# Minibinder mutations against a Clostridioides difficile AraC family ligand binding domain

Target, an AraC family ligand binding domain-containing protein (possibly one domain of it): MNTLKHESVNIHDDIGVKLYLSIDNGSFTVKHWHYSLEVILILNGSFNLFIDNERLNLKENDLIILNPKQIHSAICSDGNESIVLQIPYKFLEENIPNINELRINYKELLTDTDNTNVNKLKNTLNELYKIYSKEPQLYILYSKILLYEFLYILYVNYSI

Starting minibinder, 63 residues: SKVEELKAKLRAILSKGLSWEEFEDALEEIFLEAEASGLSEEEKEEFRKVLKEVIREFEKQNQ

Backbone model:
Amino acid sequence: MNTLKHESVNIHDDIGVKLYLSIDNGSFTVKHWHYSLEVILILNGSFNLFIDNERLNLKENDLIILNPKQIHSAICSDGNESIVLQIPYKFLEENIPNINELRINYKELLTDTDNTNVNKLKNTLNELYKIYSKEPQLYILYSKILLYEFLYILYVNYSI
Amino acid sequence: SKVEELKAKLRAILSKGLSWEEFEDALEEIFLEAEASGLSEEEKEEFRKVLKEVIREFEKQNQ
């Protein structure tokens, strides 16, 4: 068992994941971990993520993935706006065979500036947030389509 | 008061010449102490304001 702070993640009952817009005006998030896969797309501003004994200065249009149980902390100085998606481990387990043997290579995502797949991930996440927040006709159905597309692209192209 | 002690600890970090990693560790210690202290909502807001100032100043010094 990890002795560091464990975050319990509350999900949306309709789509089975947690999805929200984070608006941060200067904060510190202590070292912690959670079972969910965490996806963060920086829409505006920046923040410092401390993970794997490294500091990553994340900026607008960066996409970062935190693998299940990965210990991390964050410092935001001046504010940022981000789309945050947290996917419960059980959700991953039900849809991805052998998930316990896979992890996302988050550094590859940060270095692939012209990669079509990274752009697809970002576009899919943006559309998912838009659809889920605006609630157009049949948005739960379309949100689920986008969520599964995101996971497919992510794990086919960036899992190791 | 406890919140004034915590605010002073935050401000004192800036004089220590810390690396980013050391800064994160120092914030961690102070933040966990603040969580354990049972601060009122008003006191939490005071703490957050100083935290924000200290983070901003540290970033300016270490860009």

The site lay on the target's strands and neighbouring loops. Phe28, Phe50 and Ile75 formed a hydrophobic surface, accompanied by Val30, the basic Lys5 and Lys31, and small or polar residues such as Asn25, Gly26, Ser73 and Ser77. The binder faced it with helices 2 and 3.

All structures and binding verdicts here came from computation, not experiment. Each round mutated the binder and was compared with the reference, the best design up to that point.

## Round 1: F31Y

Binder Phe31, on helix 2, lay against target Phe28 and Val30. Changing it to tyrosine left the score about level. The ring kept both partners, so the added hydroxyl seemed tolerated but of little use.

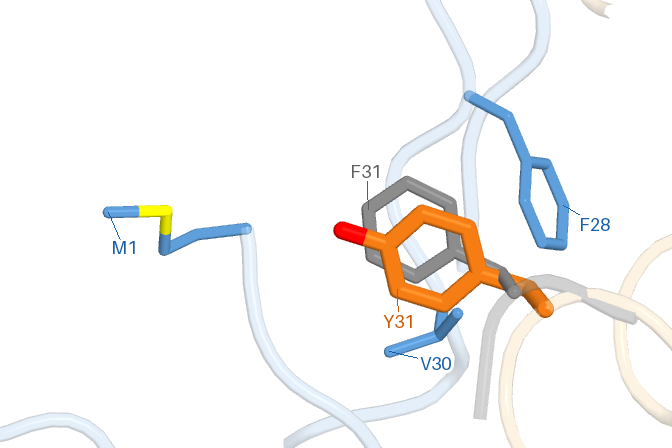
F31Y beside target Phe28 and Val30, with the old side chain gray, the new one orange and target residues blue. These views use one predicted model apiece and draw its polar contacts as dashes; the text goes by what most predictions agree on, which may be fewer bonds.

## Round 2: E24F and E28A

Binder Glu24 packed against target Phe28, Phe50 and Ile75, formed a salt bridge with Lys31 and hydrogen-bonded to Ser73. Binder Glu28 touched target Phe28, Val30 and Lys31, bonding to the Lys31 backbone.

The double mutant was inferior by the score. Phe24 spread toward target Asn48 and Ala74, while Ala28 retained only Phe28. Binder Trp20 also lost target Phe50 and Ile75. New contacts elsewhere apparently could not repay the lost polar bonds and disturbed packing.

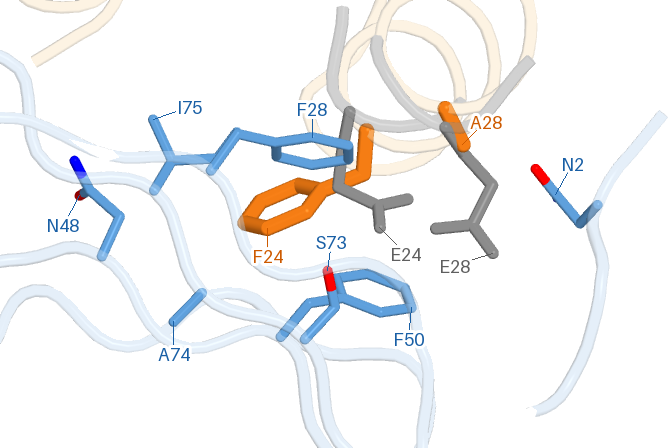
E24F and E28A with target Phe28, Asn48, Phe50, Ser73 and Ile75.

## Round 3: L27K and E35D

Binder Leu27 rested on target Phe28 and Ile75, and binder Glu35 paired with target Lys5. By the score, this variant was far inferior, and no reliable bound arrangement emerged. Placing a charge on the hydrophobic surface was a plausible cause, although the shorter aspartate may also have fallen short of Lys5.

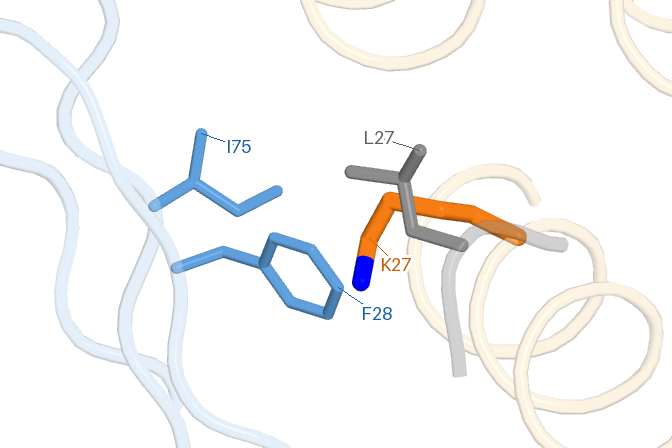
L27K with target Phe28 and Ile75.

## Round 4: E28N

Binder Glu28, which lay across target Phe28, Val30 and Lys31 and bonded to the Lys31 backbone, became asparagine. The result was superior by the score and became the reference.

Asn28 kept the backbone bond but left Val30. Binder Asp25 lost its salt bridge to target Lys31, and binder Glu24 lost target Phe28, so the contacts did not explain the gain. Perhaps a neutral amide made the same bond at a lower cost of shedding water.

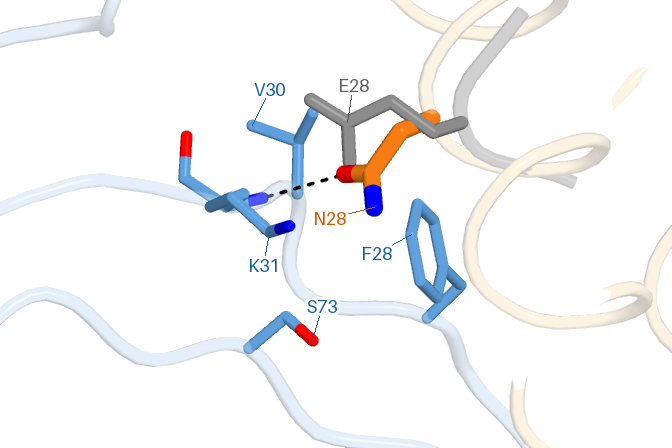
E28N with target Phe28, Val30, Lys31 and Ser73.

## Round 5: E21L and F23Q

On helix 2, Glu21 only grazed target Arg55, while Phe23 packed against target Ile75. The pair of mutations proved inferior by the score. Leu21 reached target Phe50 and Glu54, but Gln23 scarcely met Ile75, which binder Glu24 also left. Uncovering that hydrophobic residue may have outweighed the new packing.

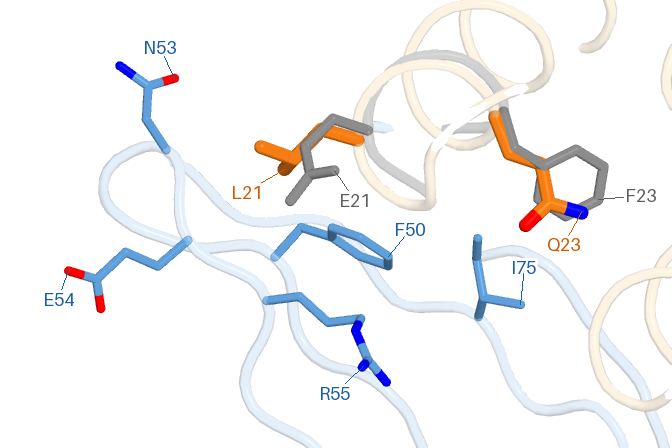
E21L and F23Q with target Phe50, Glu54, Arg55 and Ile75.

## Round 6: F31Y and K52R

Binder Phe31 sat on target Phe28 and Val30, and Lys52, on helix 3, sat on target Gly26. The score was essentially unchanged. Both conservative replacements kept their partners, and a new hydrogen bond from binder Arg56 to the target's Asn25 backbone brought no evident benefit.

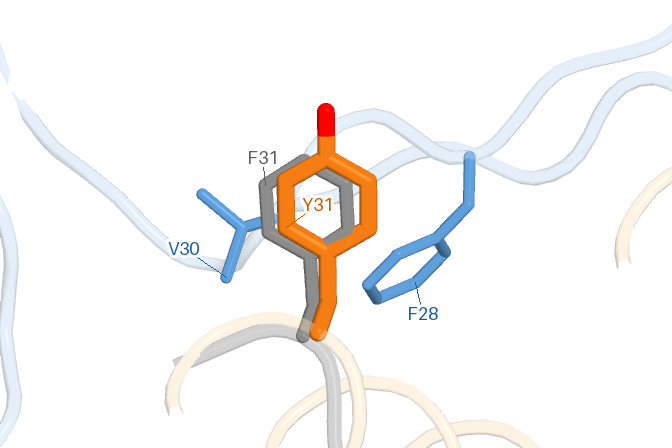
F31Y with target Phe28 and Val30.

## Round 7: S15T, E21I, F31Y and E59G

Binder Ser15, on helix 1, had no lasting target contact. Glu21 brushed target Arg55, Phe31 covered target Phe28 and Val30, and Glu59, on helix 3, touched and hydrogen-bonded to target Ser77.

This design was superior by the score, and all four mutations were carried forward. Ile21 packed against target Phe50, Glu54 and Arg55. Thr15 stayed clear, Tyr31 kept the old ring's partners, and Gly59 hardly reached Ser77. Binder Ile55 gained target Gly26 and Phe28, while binder Leu51 lost its hold on Phe28. Added hydrophobic packing and a resettled helix 3 could both have helped, but no single mutation could be credited.

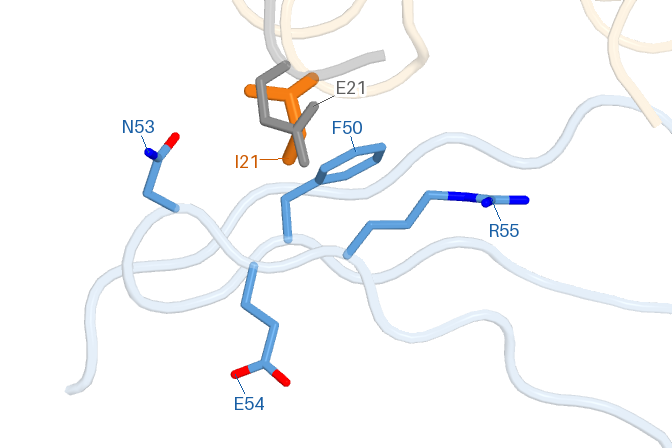
E21I with target Phe50, Asn53, Glu54 and Arg55.

## Round 8: Y31F and G59M

Binder Tyr31 packed against target Phe28 and Val30, and Gly59 just skimmed target Ser77. The mutant came out far inferior by the score.

Phe31 kept the same partners, Met59 pressed on Ser77, and binder Arg56 gained a salt bridge to target Asp78. However, binder Ile21, Glu24 and Ile55 lost target Arg55, Ile75 and Gly26, respectively. Since the ring swap had been neutral earlier, methionine was the likelier cause.

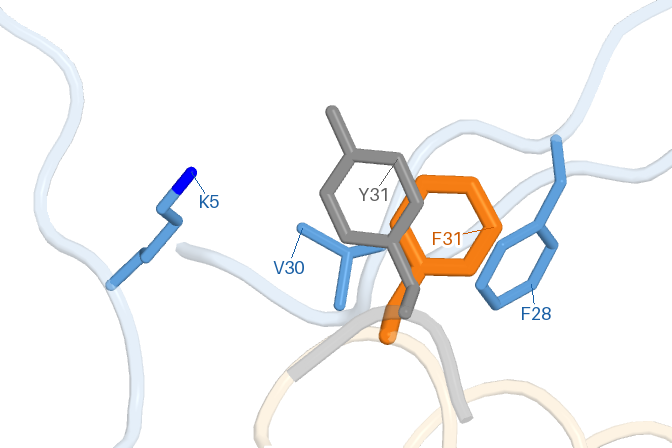
Y31F with target Lys5, Phe28 and Val30.

## Round 9: K52R

In this reference, binder Lys52 touched target Gly26 and hydrogen-bonded to the Asn25 backbone. Arginine made no real difference to the score. It kept Gly26 without the bond, suggesting that the bond mattered little.

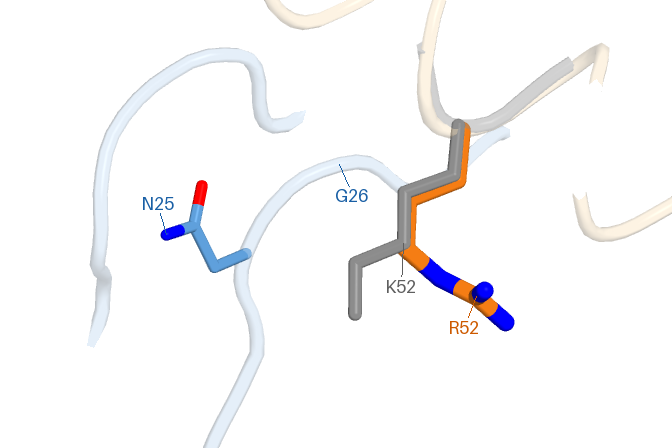
K52R with target Asn25 and Gly26.

## Round 10: G59L

Binder Gly59, in faint contact with target Ser77, became leucine. This single change was far inferior by the score. Leu59 packed against Ser77, and the contacts lost with methionine disappeared again. A bulky hydrophobic group beside this polar loop probably shifted the binder, loosening its fit elsewhere.

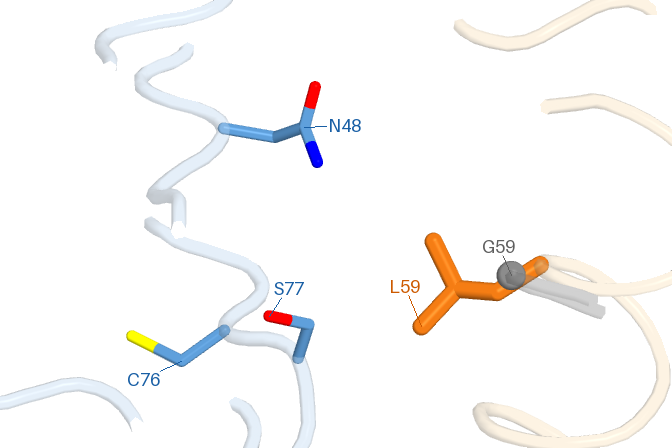
G59L with target Asn48, Cys76 and Ser77.

## Round 11: L51A and R56K

On helix 3, Leu51 by now only brushed target Phe28, and Arg56 lay against target Asn25. The combination was superior by the score and replaced the reference.

Ala51 made no steady contact, while Lys56 touched both Asn25 and Gly26 of the target. Binder Glu24 regained target Phe28, though binder Ile21 lost target Arg55 and binder Ile55 lost target Ile75. Smaller side chains may have let helix 3 sit more comfortably, but their effects were not separated.

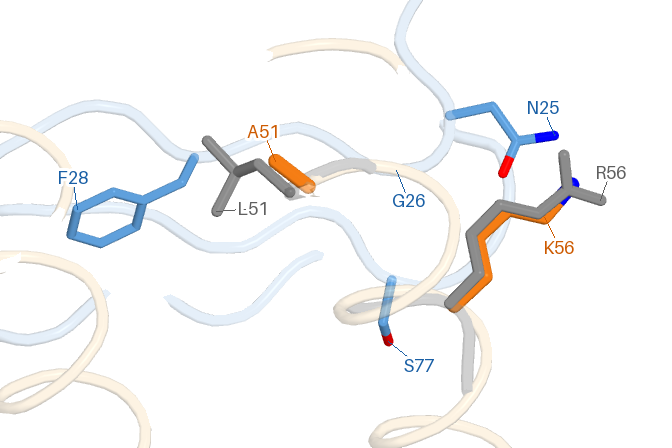
R56K and L51A with target Asn25, Gly26, Phe28 and Ser77.

## Round 12: L27V, E35L, K52E and I55V

Binder Leu27 covered target Phe28 and Ile75, Glu35 paired with target Lys5, and Lys52 touched target Gly26. Binder Ile55 spanned target Gly26, Ser27, Phe28 and Ser77.

The score placed this variant far below the reference. Val27 lost Ile75, Leu35 gave up the salt bridge, and Glu52 stayed on Gly26. Val55 traded Phe28 and Ser77 for Ile75, and binder Glu24 also left target Phe28. Thinner hydrophobic packing and altered charges could each have contributed.

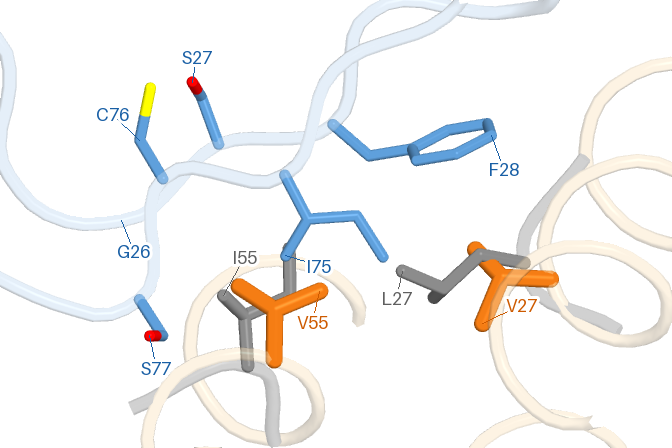
I55V and L27V with target Gly26, Ser27, Phe28, Ile75 and Ser77.

## Round 13: N28L

Binder Asn28 touched target Phe28 and Lys31 and bonded to the Lys31 backbone. Leucine was inferior by the score. It added contact with target Val30 but could not make the hydrogen bond, and binder Glu24 lost its salt bridge to Lys31. The position appeared to need a polar partner for that backbone more than extra packing.

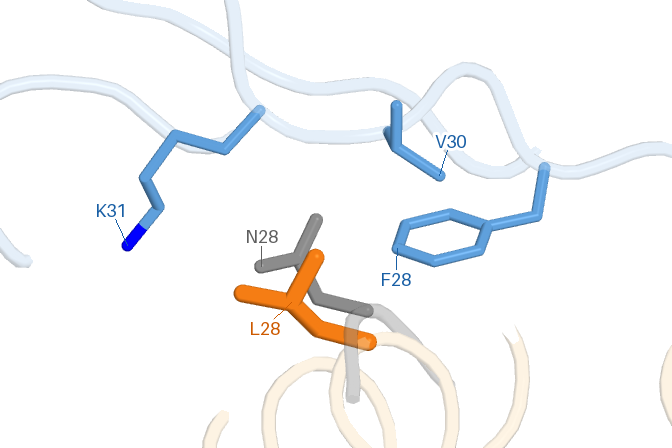
N28L with target Phe28, Val30 and Lys31.

## Round 14: E24Q, E35K, K52S and G59L

Binder Glu24 lay on the hydrophobic surface and bonded to target Lys31 and Ser73. Glu35 paired with target Lys5, Lys52 touched target Gly26, and Gly59 skimmed target Ser77.

Together the mutations were inferior by the score. Gln24 kept the Ser73 bond but not the salt bridge, Lys35 put a like charge near Lys5, and Leu59 met Ser77. Ser52 bonded to the target's Asn25 backbone, and binder Lys56 gained bonds to target Asn25 and Asp78. These additions may explain why the drop was smaller than with G59L alone.

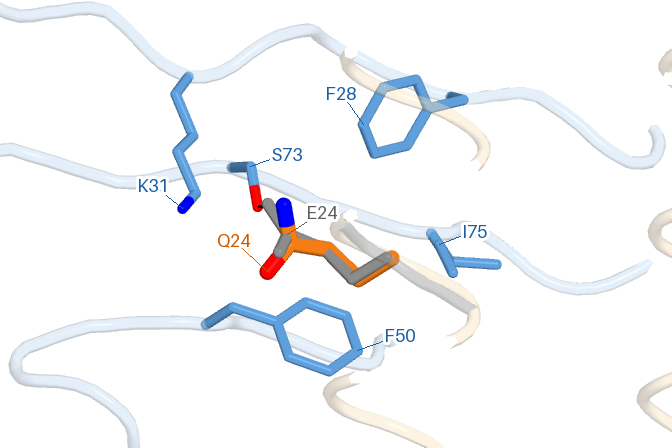
E24Q with target Phe28, Lys31, Phe50, Ser73 and Ile75.

## Round 15: E24Q

Binder Glu24, with its salt bridge to target Lys31 and hydrogen bond to Ser73, was changed to glutamine alone. The design was comparable by the score. Gln24 lost the salt bridge and target Ile75 but kept Phe28, Phe50 and the Ser73 bond. Shape and hydrogen bonding thus seemed more important here than charge.

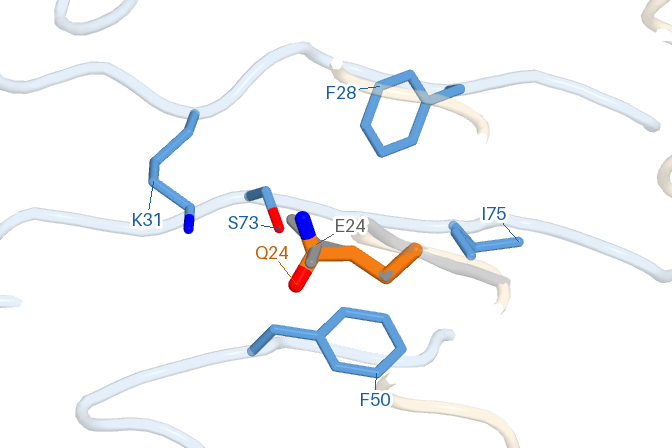
E24Q among target Phe28, Lys31, Phe50, Ser73 and Ile75.

## Round 16: E24K, L27K, Y31D and L32Y

On helix 2, Glu24 bonded to target Lys31 and Ser73, Leu27 covered target Phe28 and Ile75, Tyr31 covered Phe28 and Val30, and Leu32 touched Val30. The variant was far inferior by the score, and its placement on the target could not be modelled with confidence. Charges replacing hydrophobic residues, plus a lysine facing target Lys31, probably disrupted the central interface.

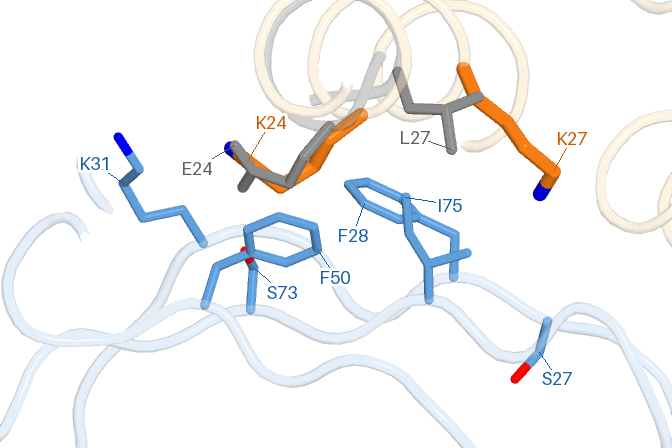
E24K and L27K with target Phe28, Lys31, Phe50, Ser73 and Ile75.

## Round 17: K52R and I55M

Binder Lys52 touched target Gly26, and Ile55 spanned target Gly26, Ser27, Phe28 and Ser77. The score hardly moved. Arg52 kept Gly26, while Met55 held Ser27 and Phe28 and exchanged its other partners for Ile75. Another sizeable hydrophobic residue apparently filled this space equally well.

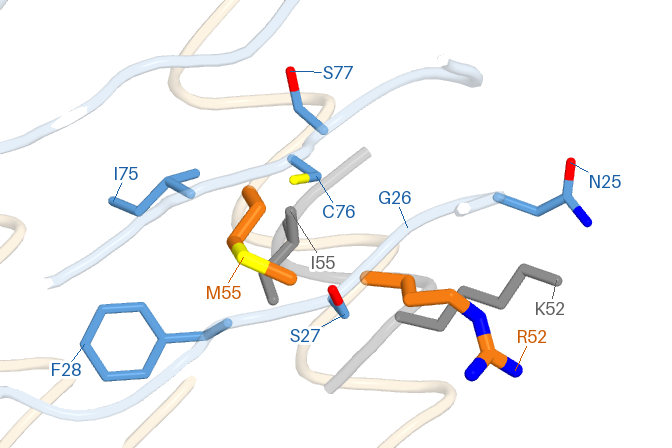
I55M and K52R with target Gly26, Ser27, Phe28, Ile75 and Ser77.

## Round 18: L32V and K52D

Binder Leu32 packed against target Val30, and Lys52 against target Gly26. By the score, the double mutant was far inferior. Val32 left Val30 and merely grazed target Thr3, while Asp52 barely reached Gly26 and Ser27. Binder Ile55 slid from those two residues toward target Ile75. Shortening side chains on both helices likely loosened the fit, and the charge reversal may have added to the loss.

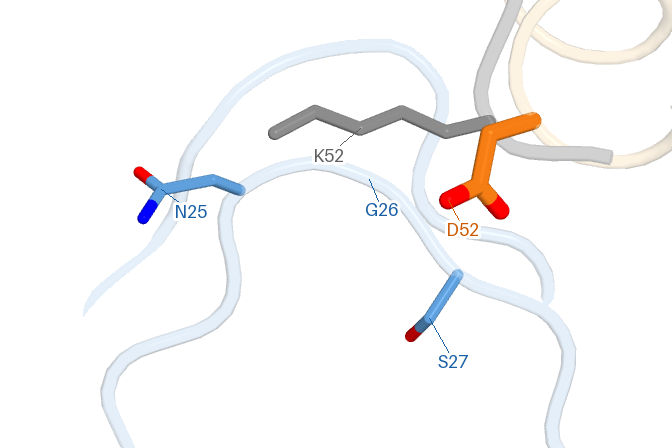
K52D with target Asn25, Gly26 and Ser27.

## The final design

The best design was that of round 11, carrying S15T, E21I, E28N, F31Y, L51A, R56K and E59G. It was far superior to the start by the score, with a confidently predicted interface.

Final sequence: SKVEELKAKLRAILTKGLSWIEFEDALNEIYLEAEASGLSEEEKEEFRKVAKEVIKEFGKQNQ

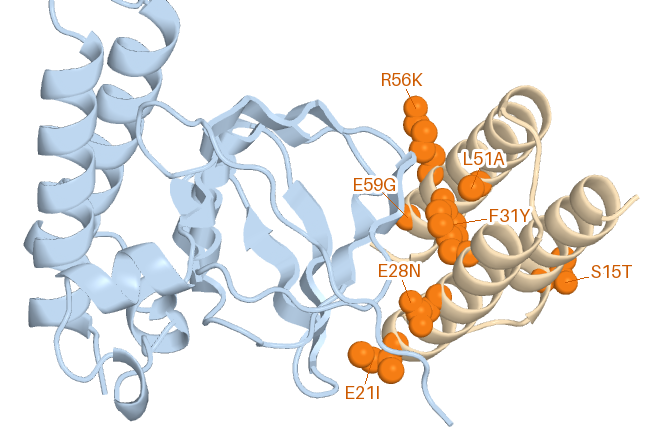
The final complex, with the target pale blue, the binder pale orange and side chains that differ from the start as orange spheres.

## What the target wants from a binder

The predictions favored hydrophobic cover over target Phe28, Val30, Phe50 and Ile75. Binder Trp20, Ile21, Phe23, Leu27, Leu32, an aromatic ring at 31 and isoleucine or methionine at 55 supplied it. Designs that shortened several of these or made them polar fared poorly, though always with more than one mutation present.

Among the binder's polar positions, the predictions favored asparagine at 28 for the target's Lys31 backbone, and glutamate or glutamine at 24 for target Ser73. Every design that replaced Glu35, opposite target Lys5, was inferior, but that change was never isolated.

On helix 3, the favored pattern was lysine or arginine at 52, Ala51 together with Lys56, and glycine at 59. The predictions argued against bulky hydrophobic residues at 59 and leucine at 28 and, less directly, against lysine at 27 and acidic residues at 52.